Side-chain substitutions in a nanobody directed at a DUF1236 protein

The target was a DUF1236 domain-containing protein from Hyphomicrobiales, or possibly a single domain of it.

Target sequence: MSRSSVRAVPNVNFAVRVGTAIPRSVSLHPLPPAILTVVPAYRGLQFILVGDDIVIIDPDTYEIVDVIPA

The site comprised helix residues Arg3, Ser4, Ala34, Ile35 and Val38, strand residues Phe47, Leu49, Ile54, Ile68 and Pro69, and loop residues Leu31, Pro32, Val39, Asp52 and Ala70. The binder was a 121-residue nanobody, numbered sequentially along its chain.

Starting sequence: ELQLVESGGGLVQAGGSLTVSCAASGSSFGISEMGWSRQAPGKERELVAEIFISGSVSYADTVKGRFTISRDNAKNTLYLQMNSLKPEDTAMYYCAALPFSRSGRGGFLYWGQGTQVTVSG

Predicted starting complex, target first:
């Protein structure tokens, strides 16, 4: 399987930092399963892209859990 | 963002062995596909080995059975163990990475400066 493609969220109006609640209108994406073997703590979490940053989101609370510059 | 620095290159006799290493700094190492490419003078850069996030590996036919790629996520380090070296393996060896989130770029995004491997005899 080739690499997946996810588009960055345009024009965010929220602070991109751990703890920020993001709008429920933002579409979340599942993490590739291979990531969970590397970072088990991300199990059950999803992500969005903001610029080049991977932003890890709790899908129940819509809060930012982690930010990974990529 | 990843910064990649290769090391371990040098001069080795044909039939010998050498391991080159790639130290990564940055937070995206564990979520990146990684690989080694090489370029001999006057030739195009060629992919030698890849390691995917899953741990699966792929090799160019010219090195299959002789080279082994591996990674240590705890040390943020990628390795290429090269055995049964031939003069044709002489090249600058580059470490490369692509975080899973950047797949639309059509290839590796981050590259090191390279380490020279020279096989004599």
């Amino acid at each position: 399987m080739s690499r997946s493609s996810v588009r960055a969220v345009p024009n965010v109006n929220f602070a991109v930092r751990v703890g920020t609640a993001i709008p429920r209108s933002v579409s979340l994406h599942p993490l590739p399963p291979a990531i969970l073997t590397v970072v088990p703590a991300y199990r059950g979490l999803q992500f969005i892209l903001v610029g080049d940053d991977i932003v890890i989101i709790d899908p129940d609370t819509y809060e930012i859990v982690d930010v990974i510059p990529a | 963002e990843l910064q990649l620095v290769e090391s371990g290159g040098g001069l080795v006799q044909a039939g010998g062995s050498l391991t080159v290493s790639c130290a990564a700094s940055g937070s995206s190492f564990g979520i990146s596909e990684m690989g080694w490419s090489r370029q001999a003078p006057g030739k195009e850069r060629e992919l030698v080995a890849e390691i995917f996030i899953s741990g699966s590996v792929s090799y160019a036919d010219t090195v299959k059975g002789r080279f082994t790629i591996s990674r240590d996520n705890a040390k943020n380090t990628l390795y290429l163990q090269m055995n049964s070296l031939k003069p044709e393996d002489t090249a600058m060896y580059y470490c490369a990475a692509l975080p899973f989130s950047r797949s639309g770029r059509g290839g590796f995004l981050y590259w090191g400066q390279g380490t020279q491997v020279t096989v004599s005899g």

All structures and binding outcomes described here were computed, and none was measured in an assay. Each mutant was built on, and compared with, the best design so far, called the current lead. The starting design could not be placed reliably on the target.

1. Computed against the starting design, p.Leu98Asp in CDR3 was negative for binding. A hydrophobic side chain became a charged one, which is costly to bury, but neither design had a dependable pose from which to confirm that explanation.

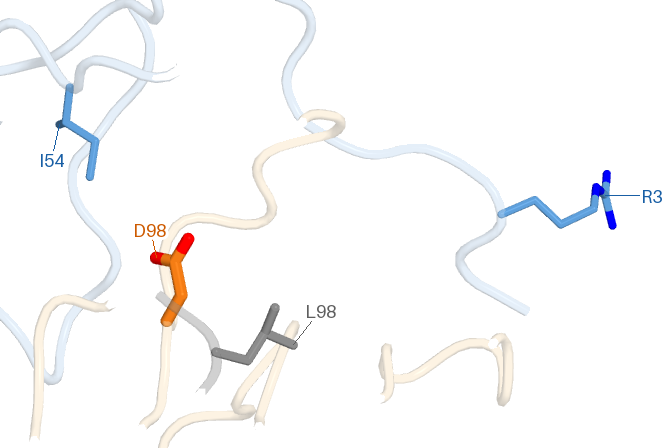
The p.Leu98Asp substitution, with the old side chain in gray, the new one in orange, and target Arg3 and Ile54 in blue. Only one of the repeated predictions is pictured each time, with dashes for its possible hydrogen bonds; a bond that most other predictions lack is treated as absent in the text.

2. The mutant carrying p.Phe100Ala and p.Ser103His in CDR3 was predicted to underperform the current lead. It lost a phenyl ring at one position and gained an imidazole at another. With both designs uncertainly placed, contacts could not explain the decline.

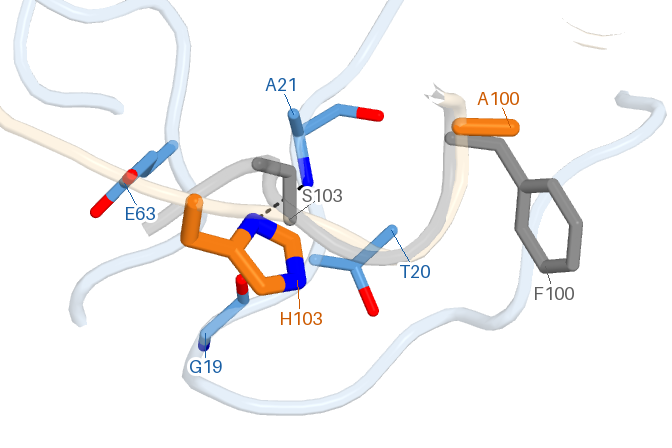
Substitutions p.Phe100Ala and p.Ser103His with target Gly19, Thr20, Ala21 and Glu63, the old binder overlaid on the new pose.

3. Predicted binding after p.Glu33Leu in CDR1 deteriorated. This suggested that the position suited an acidic side chain better than a hydrophobic one, although there were no reliable contacts to show why.

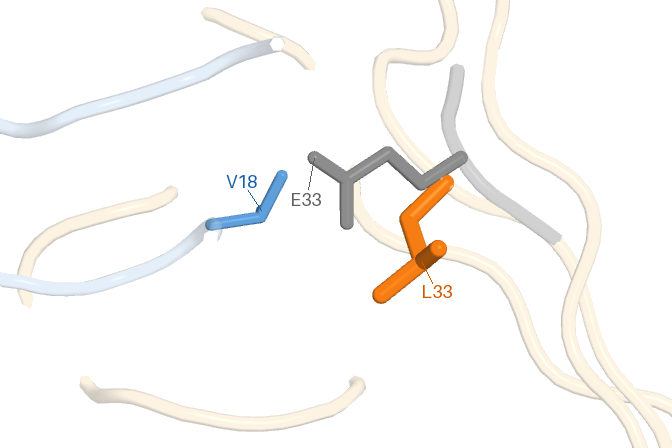
The p.Glu33Leu substitution with target Val18, the old binder overlaid on the new pose.

4. Computed against the current lead, p.Gly30Arg in CDR1 was positive for binding. The glycine version had no settled pose, whereas Arg30 rested against target Val39. Arginine's aliphatic stem may have supplied packing that glycine could not, and replacing glycine may also have steadied the loop. The substitution was carried forward.

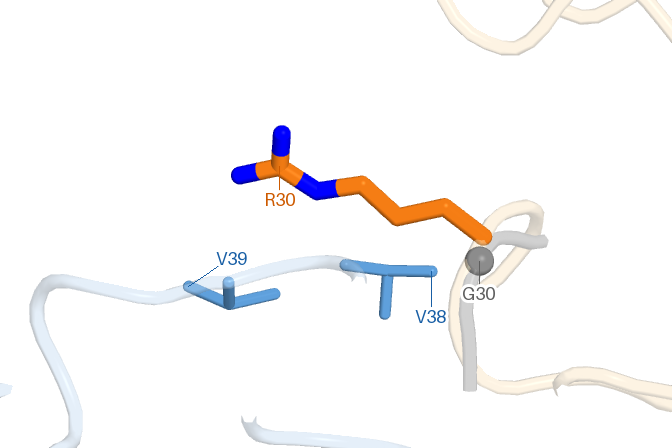
The p.Gly30Arg substitution with target Val38 and Val39.

5. The mutant carrying p.Ser54Asp in CDR2 was predicted to outperform the current lead by a wide margin. Serine and aspartate alike only grazed target Ala34, so direct contacts did not explain the gain. An effect on loop shape or longer-range electrostatics remained possible. This mutant became the current lead.

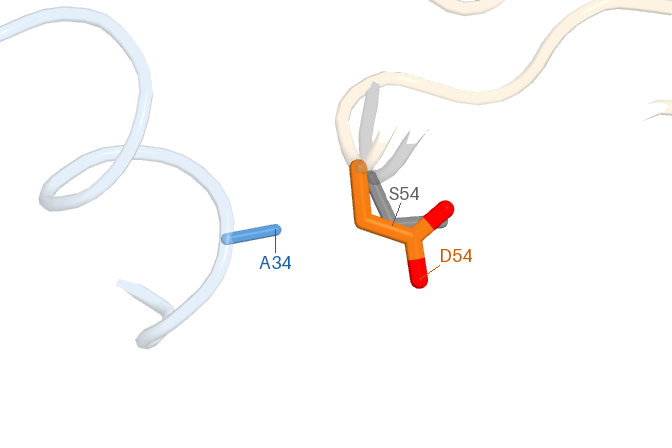
The p.Ser54Asp substitution with target Ala34.

6. Modelled binding after p.Asp54Thr in CDR2 and p.Ser101Asn in CDR3 deteriorated sharply. In the lead, Asp54 brushed target Ala34 and Ser101 lay against target Leu49 and Ile54; the mutant had no dependable pose. The lost charge, the larger polar group beside hydrophobic residues, or both could have been responsible.

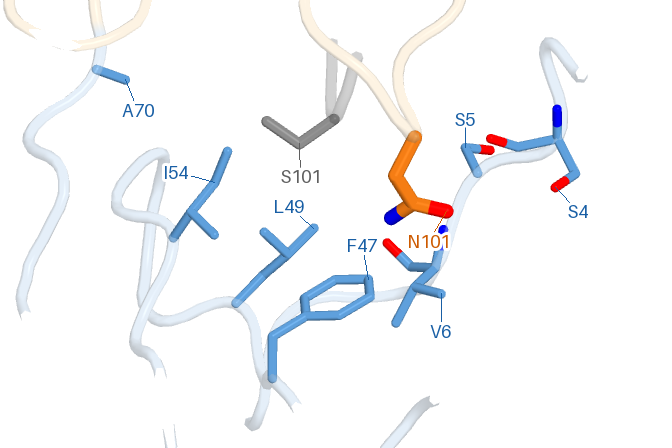
The p.Ser101Asn substitution with target residues including Phe47, Leu49 and Ile54.

7. Computed against the current lead, p.Tyr110Val in CDR3 was strongly negative for binding. Tyr110 had formed a hydrogen bond to the backbone of target Ala70, and the mutant could not be placed with confidence. Valine's short, nonpolar side chain cannot form hydrogen bonds, so an anchor was probably lost.

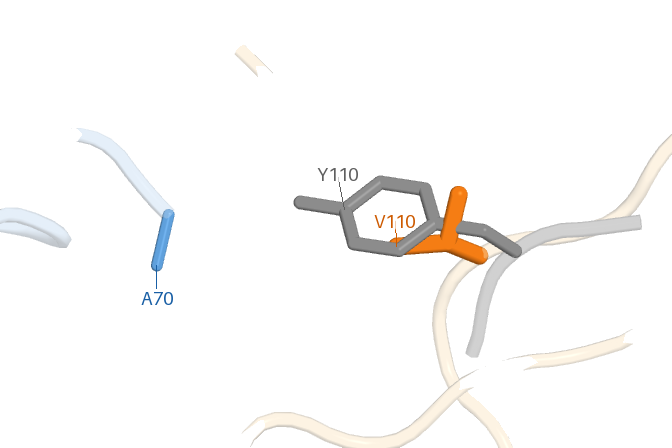
The p.Tyr110Val substitution with target Ala70.

8. The mutant carrying p.Arg30Ser in CDR1 and p.Ser101Gly in CDR3 was predicted to fall far short of the current lead. Arg30 had contacted target Val39, and Ser101 target Leu49 and Ile54. Trimming both side chains plausibly removed useful packing, but the new pose was uncertain and the two effects could not be separated.

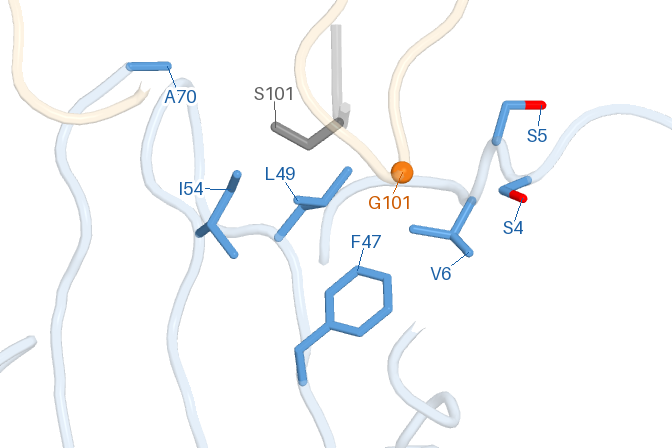
The p.Ser101Gly substitution with target residues including Phe47, Leu49 and Ile54.

9. Predicted binding after p.Ile53Val in CDR2 deteriorated greatly. Both side chains packed against target Ala34, Ile35 and Val38, so the contact partners alone did not explain the loss. Valine is one carbon smaller and may have fitted this helical surface less snugly.

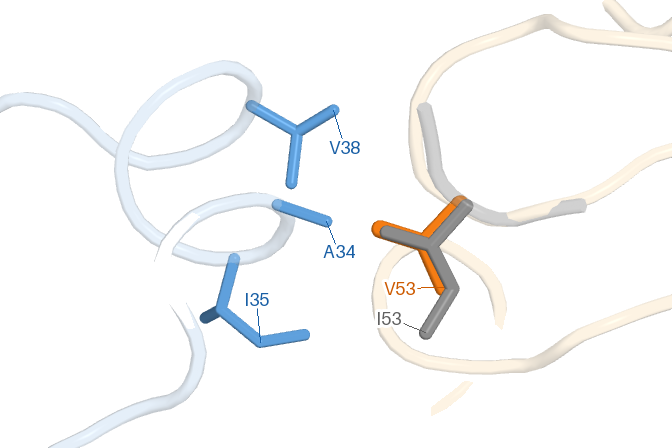
The p.Ile53Val substitution with target Ala34, Ile35 and Val38.

10. In the computed comparison, p.Arg102Ile in CDR3 was strongly negative for binding. Arg102 had lain against target Asp52 and Ala70, forming a salt bridge with the former and a hydrogen bond to the backbone of the latter. An isoleucine side chain can supply neither bond, which probably explained why no reliable pose remained.

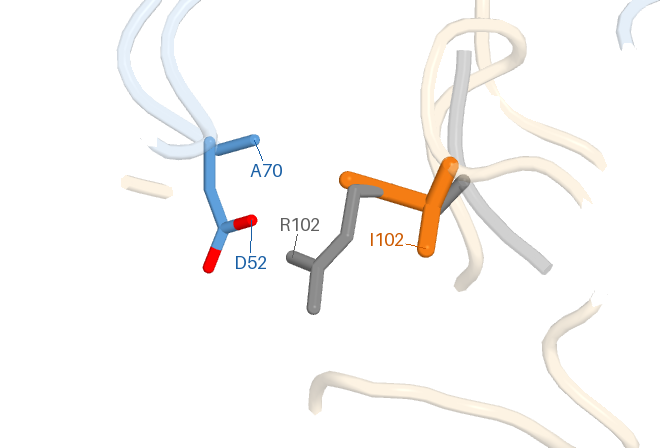
The p.Arg102Ile substitution with target Asp52 and Ala70.

11. The mutant carrying p.Ser101Val in CDR3 was predicted to underperform the current lead severely. Valine kept serine's contacts with target Leu49 and Ile54 and also reached target Phe47. Extra hydrophobic contact was therefore no guarantee of improvement. The branched side chain may have strained the loop, or serine's hydroxyl may have helped to shape it.

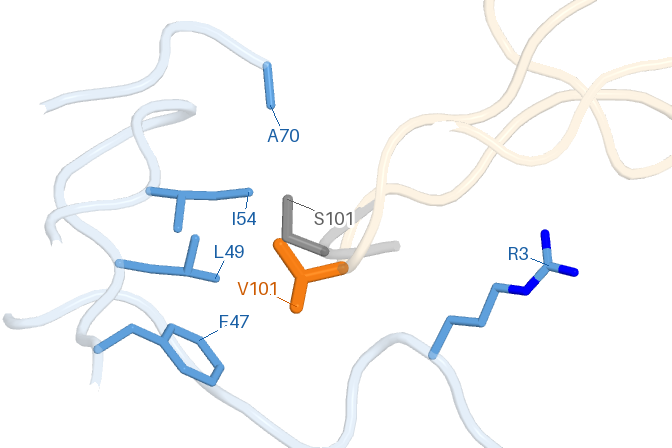
The p.Ser101Val substitution with target Arg3, Phe47, Leu49, Ile54 and Ala70.

12. Modelled binding after p.Arg102Val in CDR3 deteriorated sharply. As with isoleucine, the binder's placement became uncertain. This supported the inference that arginine's reach and charged tip were needed to engage target Asp52 and Ala70.

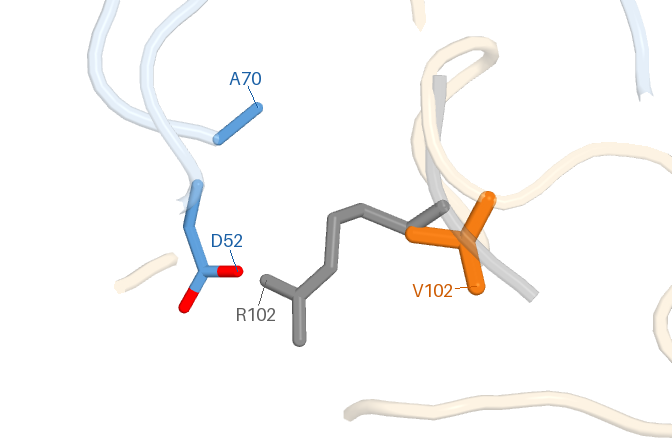
The p.Arg102Val mutant overlaid on the earlier design's pose, with target Asp52 and Ala70.

13. Computed together, p.Phe100Ile and p.Arg102Phe in CDR3 were strongly negative for binding. Phe100 had nestled among target Pro32, Ile35, Phe47 and Ile54, a hydrophobic patch suited to a broad ring, while Arg102 paired with target Asp52. The mutant had no trustworthy pose. Because replacing Arg102 alone had been so costly, the separate effect of Ile100 remained unknown.

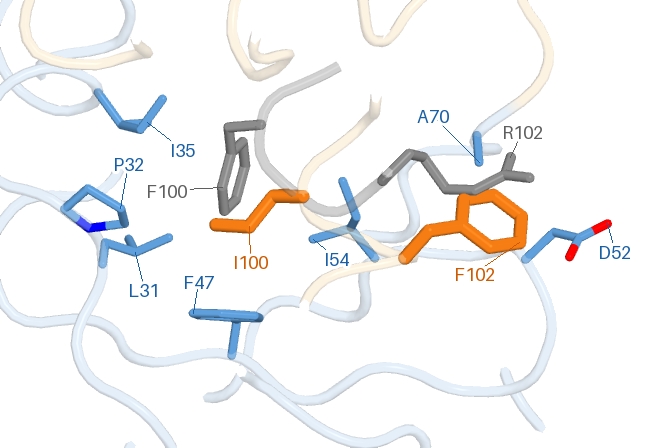
Substitutions p.Phe100Ile and p.Arg102Phe with target Leu31, Pro32, Ile35, Phe47, Asp52, Ile54 and Ala70.

14. The mutant carrying p.Pro99Asn and p.Arg102Asp in CDR3 was predicted to trail the current lead by a wide margin. Both original residues had touched target Ala70, and the mutant's position was unresolved. Asp102 could have repelled target Asp52, the former salt-bridge partner, while losing proline could have loosened the loop.

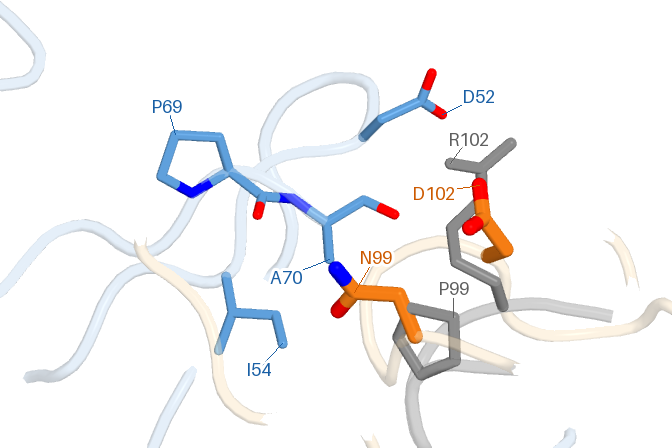
Substitutions p.Pro99Asn and p.Arg102Asp overlaid on the earlier design's pose, with target Asp52, Ile54, Pro69 and Ala70.

15. Predicted binding after p.Glu33Asp in CDR1 and p.Gly104Thr in CDR3 improved. Glu33 had made no persistent target contact, whereas the shorter Asp33 formed a salt bridge with target Arg3. Neither residue at binder position 104 engaged the target consistently. The new charge pair was a plausible cause, but threonine might also have restrained CDR3, and neither substitution was tried alone. Both were carried forward.

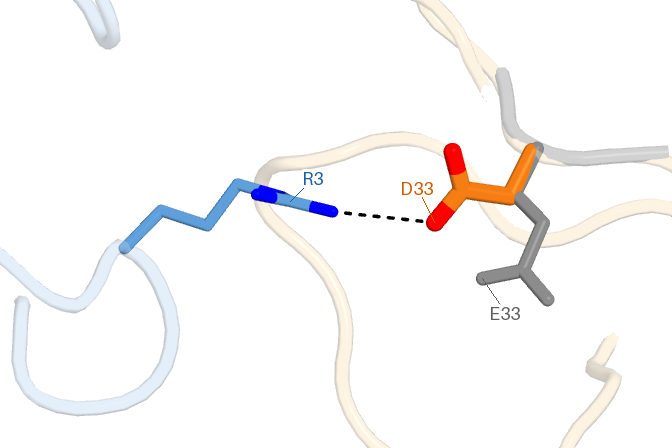
The p.Glu33Asp substitution with target Arg3.

16. Computed against the current lead, p.Arg105Gly in CDR3 was essentially flat for binding. Neither residue made lasting contact with the target, which probably explained why this arginine, unlike Arg102, was dispensable. The lead retained Arg105.

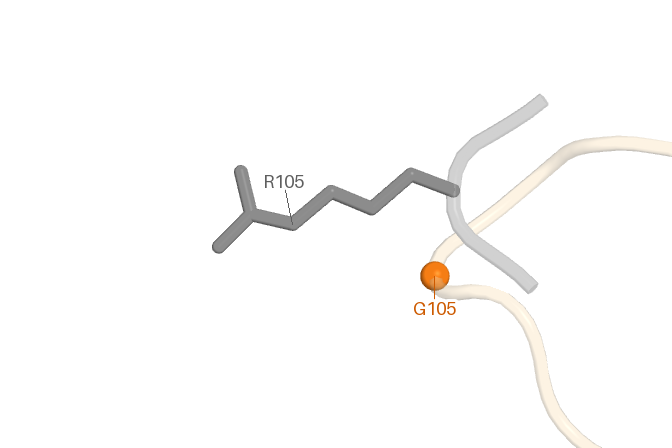
The p.Arg105Gly substitution, with no target residue near enough to be drawn.

17. The mutant carrying p.Ser27Phe in CDR1 and p.Pro99Tyr in CDR3 was predicted to fall well below the current lead, a large loss. Ser27 had skimmed target Ile68 and Pro69, and Pro99 had rested on target Ala70; the mutant could not be positioned reliably. Either aromatic ring might have crowded this end of the target, or CDR3 might have depended on proline's rigidity.

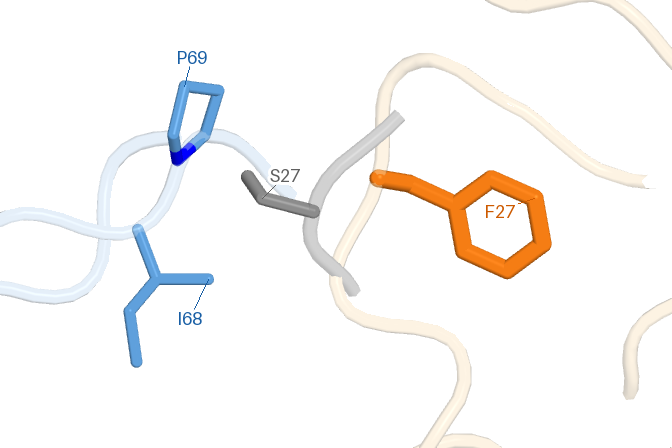
The p.Ser27Phe substitution overlaid on the earlier design's pose, with target Ile68 and Pro69.

The best design overall was mutant 15, which carried p.Gly30Arg, p.Glu33Asp, p.Ser54Asp and p.Gly104Thr. It was predicted to bind far better than the starting design, and its interface was modelled with confidence.

Final sequence: ELQLVESGGGLVQAGGSLTVSCAASGSSFRISDMGWSRQAPGKERELVAEIFIDGSVSYADTVKGRFTISRDNAKNTLYLQMNSLKPEDTAMYYCAALPFSRSTRGGFLYWGQGTQVTVSG

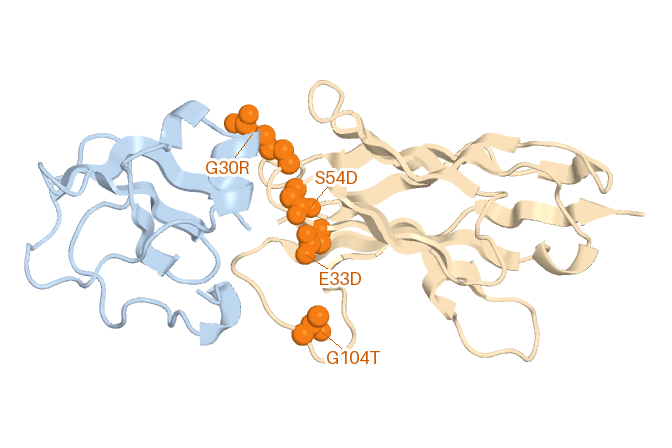
The whole final complex, with the target in pale blue, the binder in pale orange and the side chains that differ from the start as orange spheres.

The predictions favored a binder that covered the target's hydrophobic surface closely and paired with its nearby charges. Binder Phe100 supplied a ring against target Pro32, Ile35, Phe47 and Ile54, and binder Ile53 an aliphatic side chain against target Ala34, Ile35 and Val38. Binder Ile31 met target Ile35 and Ile68, while the long Arg30 reached target Val39. The charge pairs joined binder Arg102 to target Asp52 and binder Asp33 to target Arg3. Target Ala70 was held by hydrogen bonds with binder Arg102, Tyr110 and the Glu1 backbone, with Ser28 and Pro99 packed alongside.

Within the binder, the predictions also favored a small serine at position 101 and, for reasons the contacts did not reveal, aspartate at position 54. They argued against shortening Ile53, replacing Arg102 with a hydrophobic residue, or putting valine at position 101 or 110. Reversing the charge at 102 and replacing Pro99 or Phe100 also appeared unfavorable, although that evidence came only from double mutants.